Client: The target is a bacterial four helix bundle protein.

Target sequence: MAYLRMEDTDVYLRATKLSNLAYGIVGAWEFLPQRTVGIQLVRALDSIGANLVEGDGRETRADGVRFLVMARASARESRHWLGVARDRALINEPEASQMNEEITVVGKMVSKMIEVRKATRAVREETASYDPLKSVG

Starting minibinder: SEIERVLADFAAKTSFSPEDENLIAYYGSRAAQEEDFGLIDLLERLLERLKEAKADEAVIERIFYAIFSLKELQ

Structure prediction before any mutation:
Amino acid sequence: MAYLRMEDTDVYLRATKLSNLAYGIVGAWEFLPQRTVGIQLVRALDSIGANLVEGDGRETRADGVRFLVMARASARESRHWLGVARDRALINEPEASQMNEEITVVGKMVSKMIEVRKATRAVREETASYDPLKSVG
Amino acid sequence: SEIERVLADFAAKTSFSPEDENLIAYYGSRAAQEEDFGLIDLLERLLERLKEAKADEAVIERIFYAIFSLKELQ
């Protein structure tokens, strides 16, 4: 029997690798930027993976989609804080460019997952809503 | 590569055990993680084989996302 966890997916591993990279970078910052921008950036990035896993554990696909939407929102927030870090010269341009590219890929992956999940839900709802007893009335 | 050999062997098959499907999902994700763009065509063929064999939908989706990821990175 196939065993598939969200933690074994490419999108999750990319998100986790990215948050670990940010954690290491932020860990080297001075106290003020670390305790302000750093906390926000790391939290936003960590939230991507956390929301992916939370959605995977949900009983309904509708609840799962909600957490995918939250993961995408977390990716958008992390881009914001990355921009702040770049503007304050807390990260160099190669680091900023690399992280920005990864956030974009993760965001596109999550958006595709949302699209697929909504399409599958729509098909299942059409099938489930077909009820010959309802048409009798 | 090991990834390529394993996936190619599966792409030649017409049916898949649950163990096969687990390995396919694992190596498909590995191909995307390693950004092995040369495997896109192989993965697309494997995706069709999985659909034809009516493999677990979760496995089919895993391969679909691997292909999507590789194409976005290319």
């Amino acid at each position: 029997m196939a065993y598939l966890r969200m933690e074994d997916t490419d999108v999750y591993l990319r998100a986790t690798k990215l948050s670990n990279l940010a954690y290491g970078i932020v860990g080297a910052w001075e106290f003020l930027p670390q305790r302000t921008v750093g906390i926000q950036l790391v939290r936003a990035l960590d939230s991507i993976g956390a929301n992916l896993v939370e959605g995977d554990g949900r009983e309904t696909r509708a609840d799962g989609v909600r957490f995918l939407v939250m993961a995408r929102a977390s990716a958008r927030e992390s881009r914001h804080w990355l921009g702040v870090a770049r503007d304050r010269a807390l990260i160099n341009e190669p680091e900023a460019s690399q992280m920005n590219e990864e956030i974009t890929v993760v965001g596109k992956m999550v958006s595709k997952m949302i699209e697929v999940r909504k399409a599958t839900r729509a098909v299942r709802e059409e099938t489930a809503s077909y009820d010959p007893l309802k048409s009798v009335g | 590569s090991e990834i390529e050999r394993v996936l190619a062997d599966f792409a030649a098959k017409t049916s898949f055990s649950p163990e096969d499907e687990n390995l396919i999902a694992y190596y498909g994700s590995r191909a995307a993680q390693e950004e092995d763009f040369g495997l896109i065509d192989l993965l697309e063929r494997l995706l069709e084989r999985l659909k034809e064999a009516k493999a677990d939908e979760a496995v089919i989706e895993r391969i679909f996302y691997a292909i999507f990821s590789l194409k976005e990175l290319q």

Consultant: Every structure and binding outcome here is computed from a predicted complex, and none is measured.

Client: Could you help me understand how E61D affects recognition of the target?

Consultant: The binder's Glu61, on helix 4, only grazes target Arg61, Val116 and Thr120. Predicted recognition suffers, and the mutant has no reliable placement. Aspartate keeps the charge but is a carbon shorter, so reach may matter.

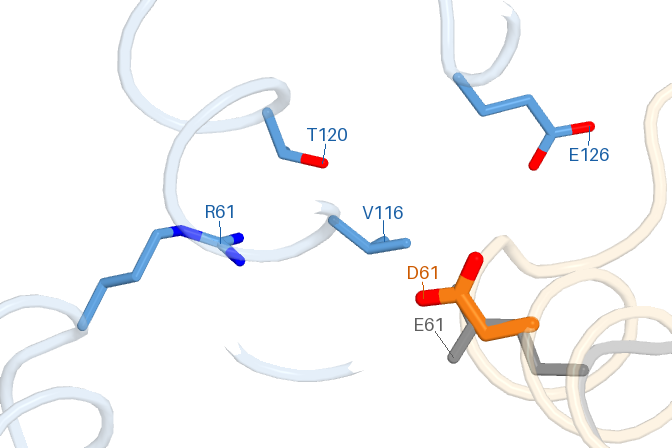
E61D, with the old side chain gray, the new one orange, and target Arg61, Val116, Thr120 and Glu126 blue. Here and below, any dashes link polar atoms that lie close in one sampled model; the discussion ignores those that don't recur across predictions.

Client: Explain briefly how Q33K/Y65W changes binding.

Consultant: Gln33 on binder helix 2 rests against target Asp10 and Leu13, and Tyr65 on helix 4 against target Met113. The pair sharply erodes predicted binding, leaving no convincing complex. Tryptophan may be too bulky, but either swap could be responsible.

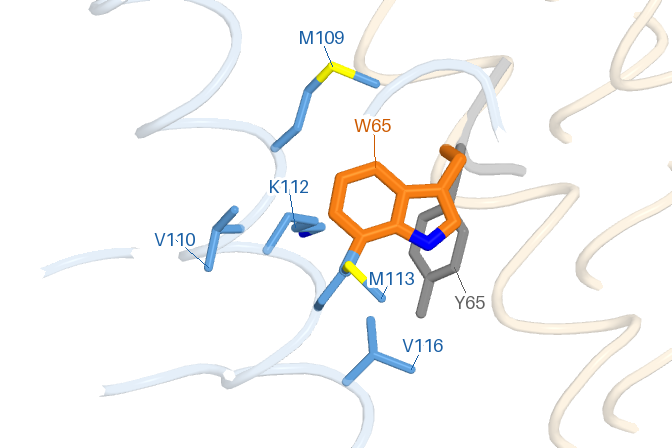
Y65W with target Met109, Lys112, Met113 and Val116.

Client: Verdict on Q33H/E35P?

Consultant: This changes Gln33 again, along with the binder's loop residue Glu35, which forms a salt bridge with target Arg14 but lies near the target's like-charged Glu102. The pair is predicted to be strongly detrimental, with no dependable binding geometry. Proline cannot keep that bridge and may distort the loop, though histidine could share the blame.

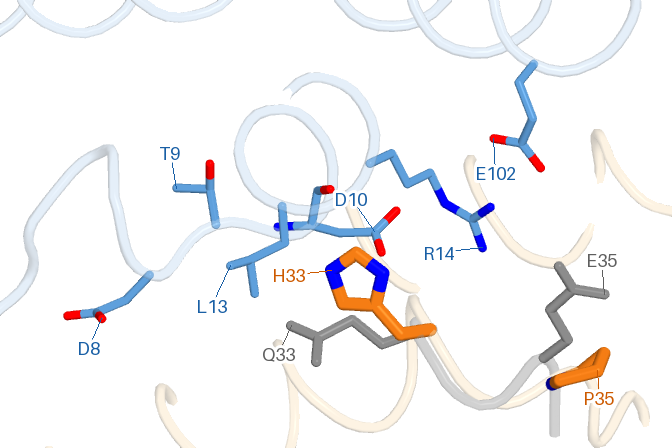
Q33H/E35P overlaid on the baseline pose, with target Asp10, Leu13, Arg14 and Glu102.

Client: Does E21K/S29D make the binder stickier?

Consultant: On binder helix 2, Glu21 brushes target Ala2, and Ser29 skims target Asp8, Thr9 and Asp10. The mutant is predicted to be far less sticky, and its position is uncertain. The new aspartate might be repelled by those two acids, although its effect isn't isolated.

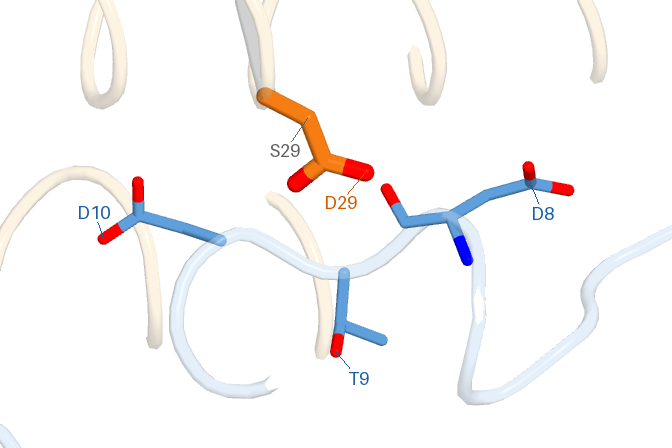
S29D overlaid on the baseline pose, with target Asp8, Thr9 and Asp10.

Client: Does A25F/A58N confer improved recognition?

Consultant: Binder Ala25 on helix 2 and Ala58 on helix 4 both lightly touch target Leu4. Modelled recognition worsens greatly, and no clear docking emerges. Phenylalanine may crowd Leu4, but such faint contacts don't settle the cause.

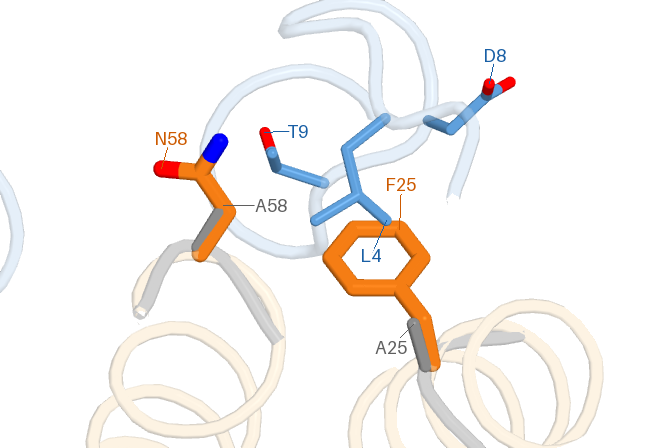
A25F/A58N overlaid on the baseline pose, with target Leu4.

Client: I wonder what Y65I does to recognition.

Consultant: The binder's Tyr65 leans on target Met113. Predicted recognition looks essentially the same, so the baseline keeps tyrosine. Isoleucine meets both Lys112 and Met113 of the target, while binder Asn22 gains contact with target Tyr3, and binder Glu61 with target Arg117. The aromatic ring seems dispensable.

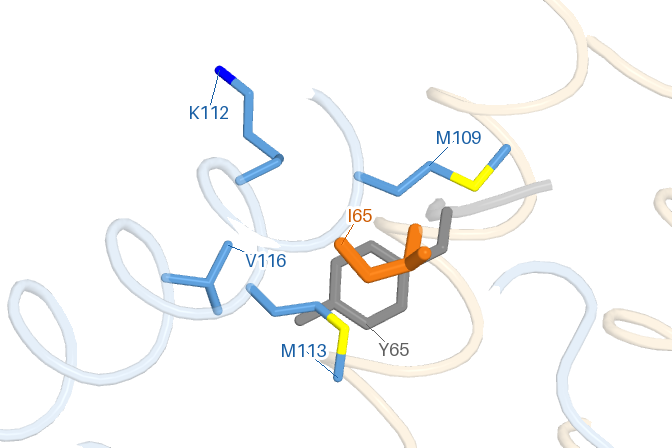
Y65I with target Met109, Lys112, Met113 and Val116.

Client: How does E61Q change binding?

Consultant: Binder Glu61 sits just within reach of target Arg61, Val116 and Thr120. The swap severely erodes predicted binding, with no trustworthy pose. Glutamine is similar in size but neutral, so, taken with the aspartate mutant, this suggests that both charge and length count.

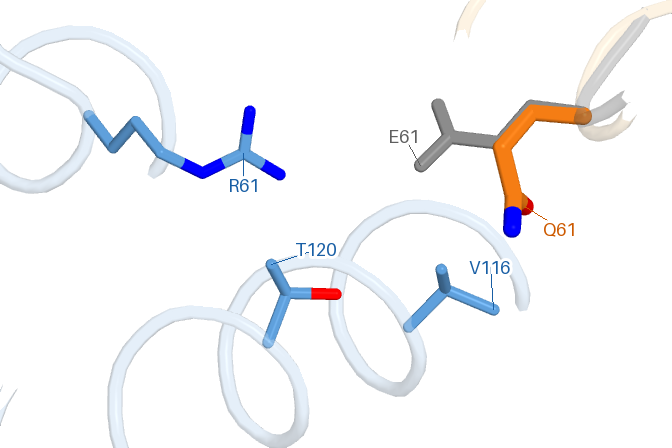
E61Q overlaid on the baseline pose, with target Arg61, Val116 and Thr120.

Client: Your verdict on P18S/F68E?

Consultant: Pro18 on binder helix 2 touches target Met1, and Phe68 on helix 4 lies across target Lys108, Met109 and Lys112. The pair is computed to be very detrimental, leaving the complex unresolved. Glutamate might seem suited to lysines, but their carbon stems may prefer a nonpolar partner. Losing proline could also contribute.

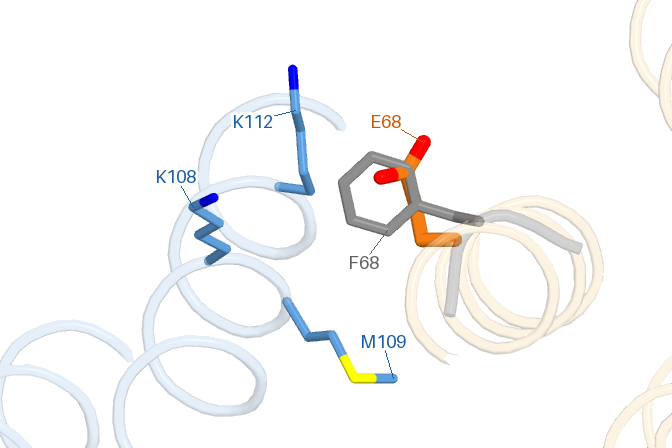
F68E with target Lys108, Met109 and Lys112.

Client: Is the binder stickier with A32V/R62H?

Consultant: Ala32 on binder helix 2 contacts target Asp10 and makes a backbone hydrogen bond to target Arg14. Arg62 on binder helix 4 lies against target Leu4 and Thr9 and bonds to the backbone of target Arg5. The mutant is expected to be less sticky. Valine keeps only Asp10, and histidine only Leu4. Binder Ser69 also loses its hydrogen bond to Asp10, and binder Leu73 its contact with target Val105. The lost hydrogen bonds plausibly explain the decline.

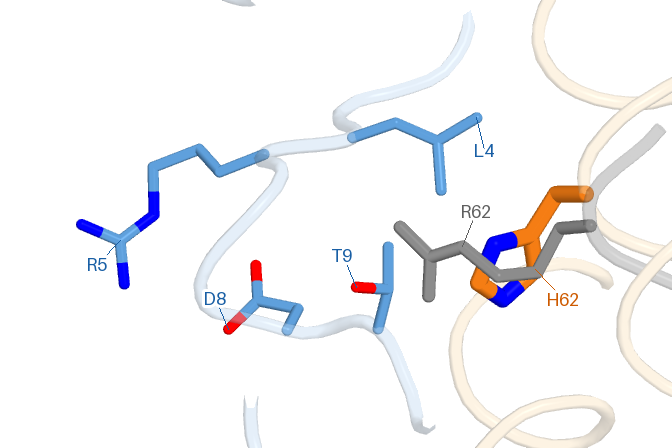
R62H with target Leu4, Arg5, Asp8 and Thr9.

Client: Does A25R/A58G improve recognition?

Consultant: These are the two binder alanines at the fringe of target Leu4. Predicted recognition becomes far worse, without a settled arrangement. Glycine may loosen helix 4, or arginine may fit poorly at position 25.

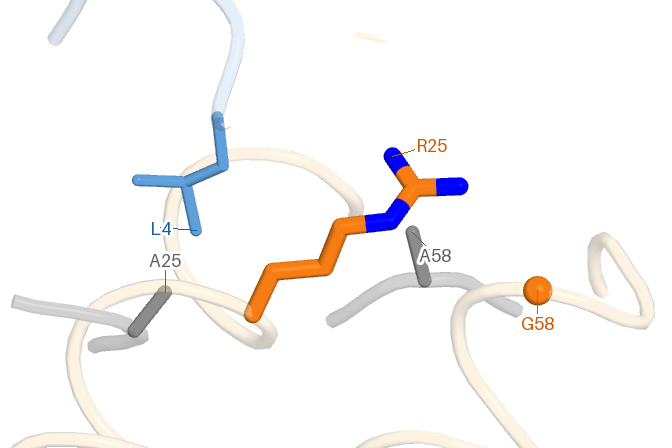
A25R/A58G with target Leu4.

Client: Help me understand the effect of E61F/E72A on recognition.

Consultant: On binder helix 4, Glu61 grazes target Arg61, Val116 and Thr120, while Glu72 forms a salt bridge with target Lys108. Recognition suffers badly in the prediction, and the binder cannot be placed reliably. Removing two acids probably spoils the match to this positively charged stretch.

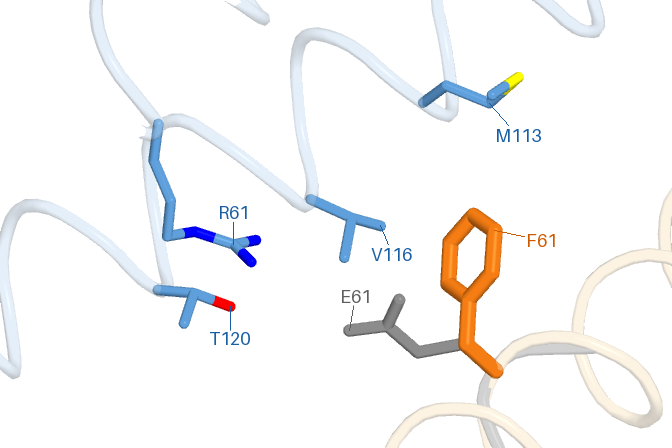
E61F overlaid on the baseline pose, with target Arg61, Met113, Val116 and Thr120.

Client: Explain how L73E changes binding.

Consultant: Leu73, near the end of binder helix 4, nestles against target Arg14 and Val105. The swap heavily erodes predicted binding, and no credible pose remains. Burying a charge beside valine likely costs more than any attraction to arginine repays.

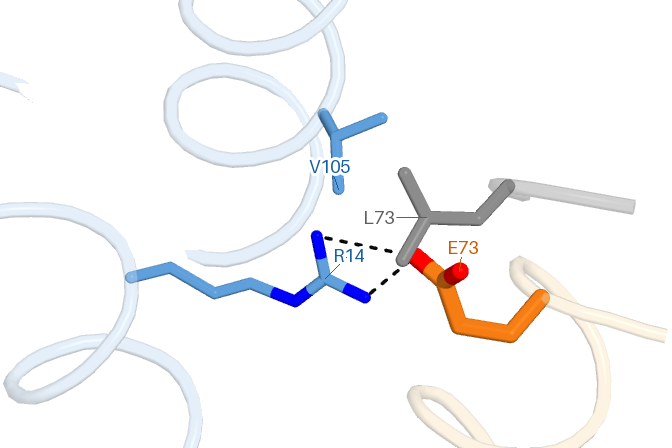
L73E with target Arg14 and Val105.

Client: Verdict on A66V?

Consultant: Ala66 on binder helix 4 has no consistent contact with the target. The swap is predicted to be beneficial, and this mutant becomes the baseline. Valine makes no steady contact either, but binder Ala25 now presses on target Tyr3 and Leu4, and binder Tyr26 on Tyr3, while binder Ser69 loses its bond to target Asp10. The effect seems indirect, perhaps through altered packing of the binder's helices.

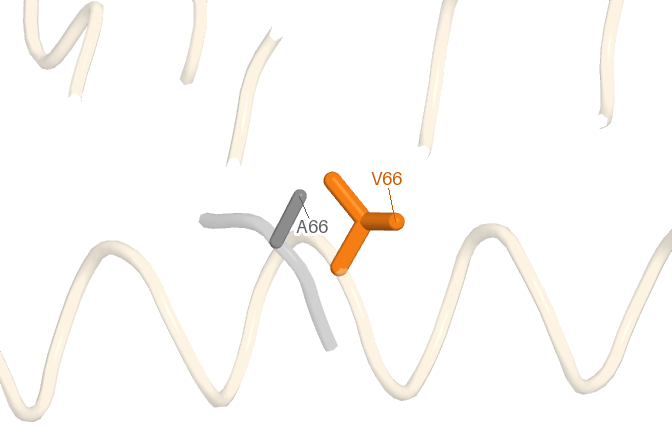
A66V, with no target residue close enough to draw.

Client: Does adding A32W/V59S make it stickier?

Consultant: Binder Ala32 sits against target Asp10 and makes a backbone hydrogen bond to target Arg14, while Val59 on binder helix 4 touches target Leu4. The mutant is predicted to be far less sticky, with no well-defined complex, so the baseline carries only A66V. Tryptophan may be too large for alanine's space, and serine offers Leu4 little nonpolar surface, but the two effects can't be separated.

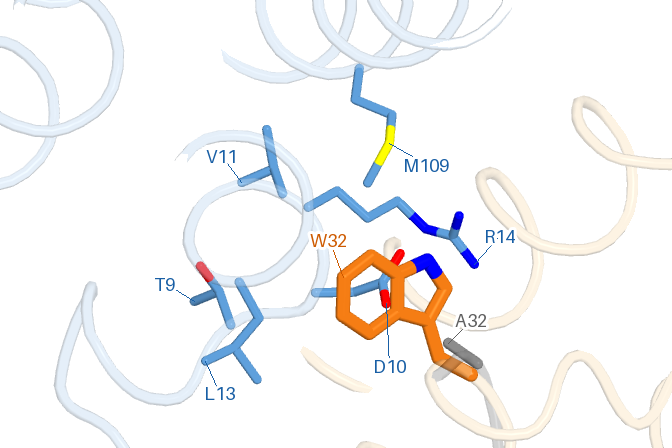
A32W overlaid on the baseline pose, with target Asp10, Leu13, Arg14 and Met109.

Client: Does A58R/Y65L confer improved recognition?

Consultant: In this baseline, binder Ala58 rests on target Leu4, and binder Tyr65 on target Met113 and Val116. Predicted recognition improves, so both swaps join the baseline. Arg58 keeps the Leu4 contact, and Leu65 meets target Lys112 and Met113. Binder Glu61 gains packing against target Val116 and Arg117, plus a salt bridge to the latter. Against that, binder Arg62 lets go of Leu4, and binder Phe68 of target Met109. A smaller residue at 65 may let Glu61 approach Arg117, as also seen with isoleucine, but neither swap can be credited alone.

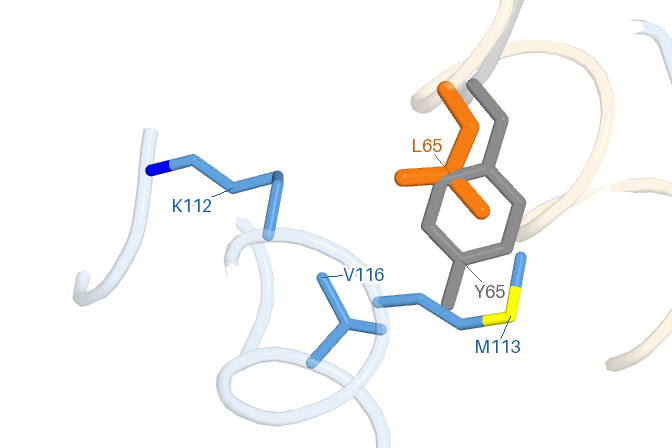
Y65L with target Lys112, Met113 and Val116.

Client: I wonder how N22Q/Q33R affects recognition.

Consultant: On binder helix 2, Asn22 touches target Met1, and Gln33 lies against target Leu13. Predicted recognition suffers, and the baseline stands. Gln22 only skims target Met1, Ala2 and Tyr3, while Arg33 keeps the Leu13 contact. Binder Lys51 gains a hydrogen bond to the backbone of target Leu133, but binder Arg62 loses one to the backbone of target Asp8, and binder Phe64 parts from target Gly137. A looser hold on the target's N-terminal loop may be the cause, through either swap.

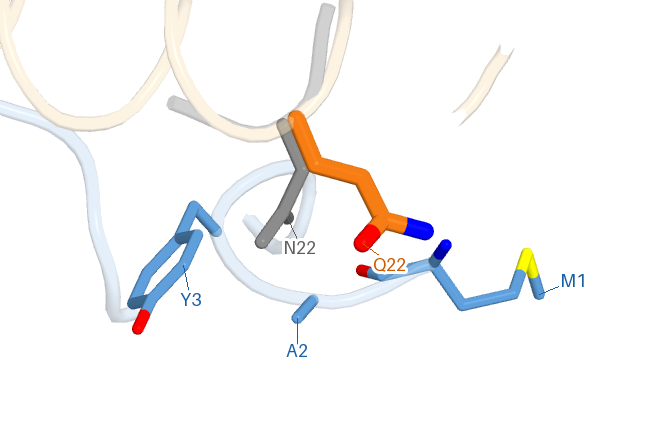
N22Q with target Met1, Ala2 and Tyr3.

Client: Which design comes out best overall?

Consultant: The one carrying A58R/Y65L/A66V, which is predicted to bind far better than the starting design and has a confidently modelled interface.

Final minibinder: SEIERVLADFAAKTSFSPEDENLIAYYGSRAAQEEDFGLIDLLERLLERLKEAKADERVIERIFLVIFSLKELQ

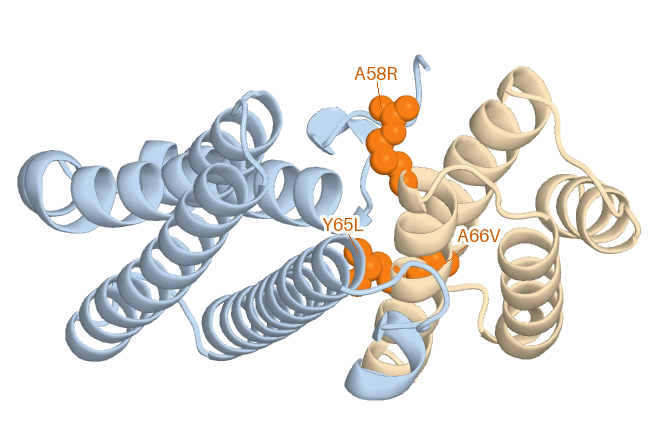
The final complex, with the target pale blue, the binder pale orange, and the side chains changed by A58R/Y65L/A66V as orange spheres.

Client: What does this target want from a binder?

Consultant: The predictions favor a nonpolar strip along binder helix 4. Phe64, Leu65 and Phe68 together cover target Lys112, Met113 and Val116, and binder Leu73 meets target Arg14 and Val105. A medium-sized aliphatic side chain suffices at 65, while valine at 66 appears to help indirectly.

Around that strip, they favor glutamates facing the target's positive charges: binder Glu35 with target Arg14, Glu57 with target Arg61 and Arg124, Glu61 with target Arg117, and Glu72 with target Lys108. At binder position 61, even aspartate and glutamine fall short, despite the faint starting contacts.

The target's N-terminal loop is held by binder Arg62, which hydrogen bonds to its backbone, and by binder Ala25, Tyr26, Arg58 and Val59, which gather around target Tyr3 and Leu4.

The predictions argue against an acid at binder position 73. They also suggest avoiding bulk at 25, 32 and 65, acids at 29 and 68, and the loss of Arg62 or the bridging glutamates at 35 and 72, though those warnings rest on paired swaps and are less certain.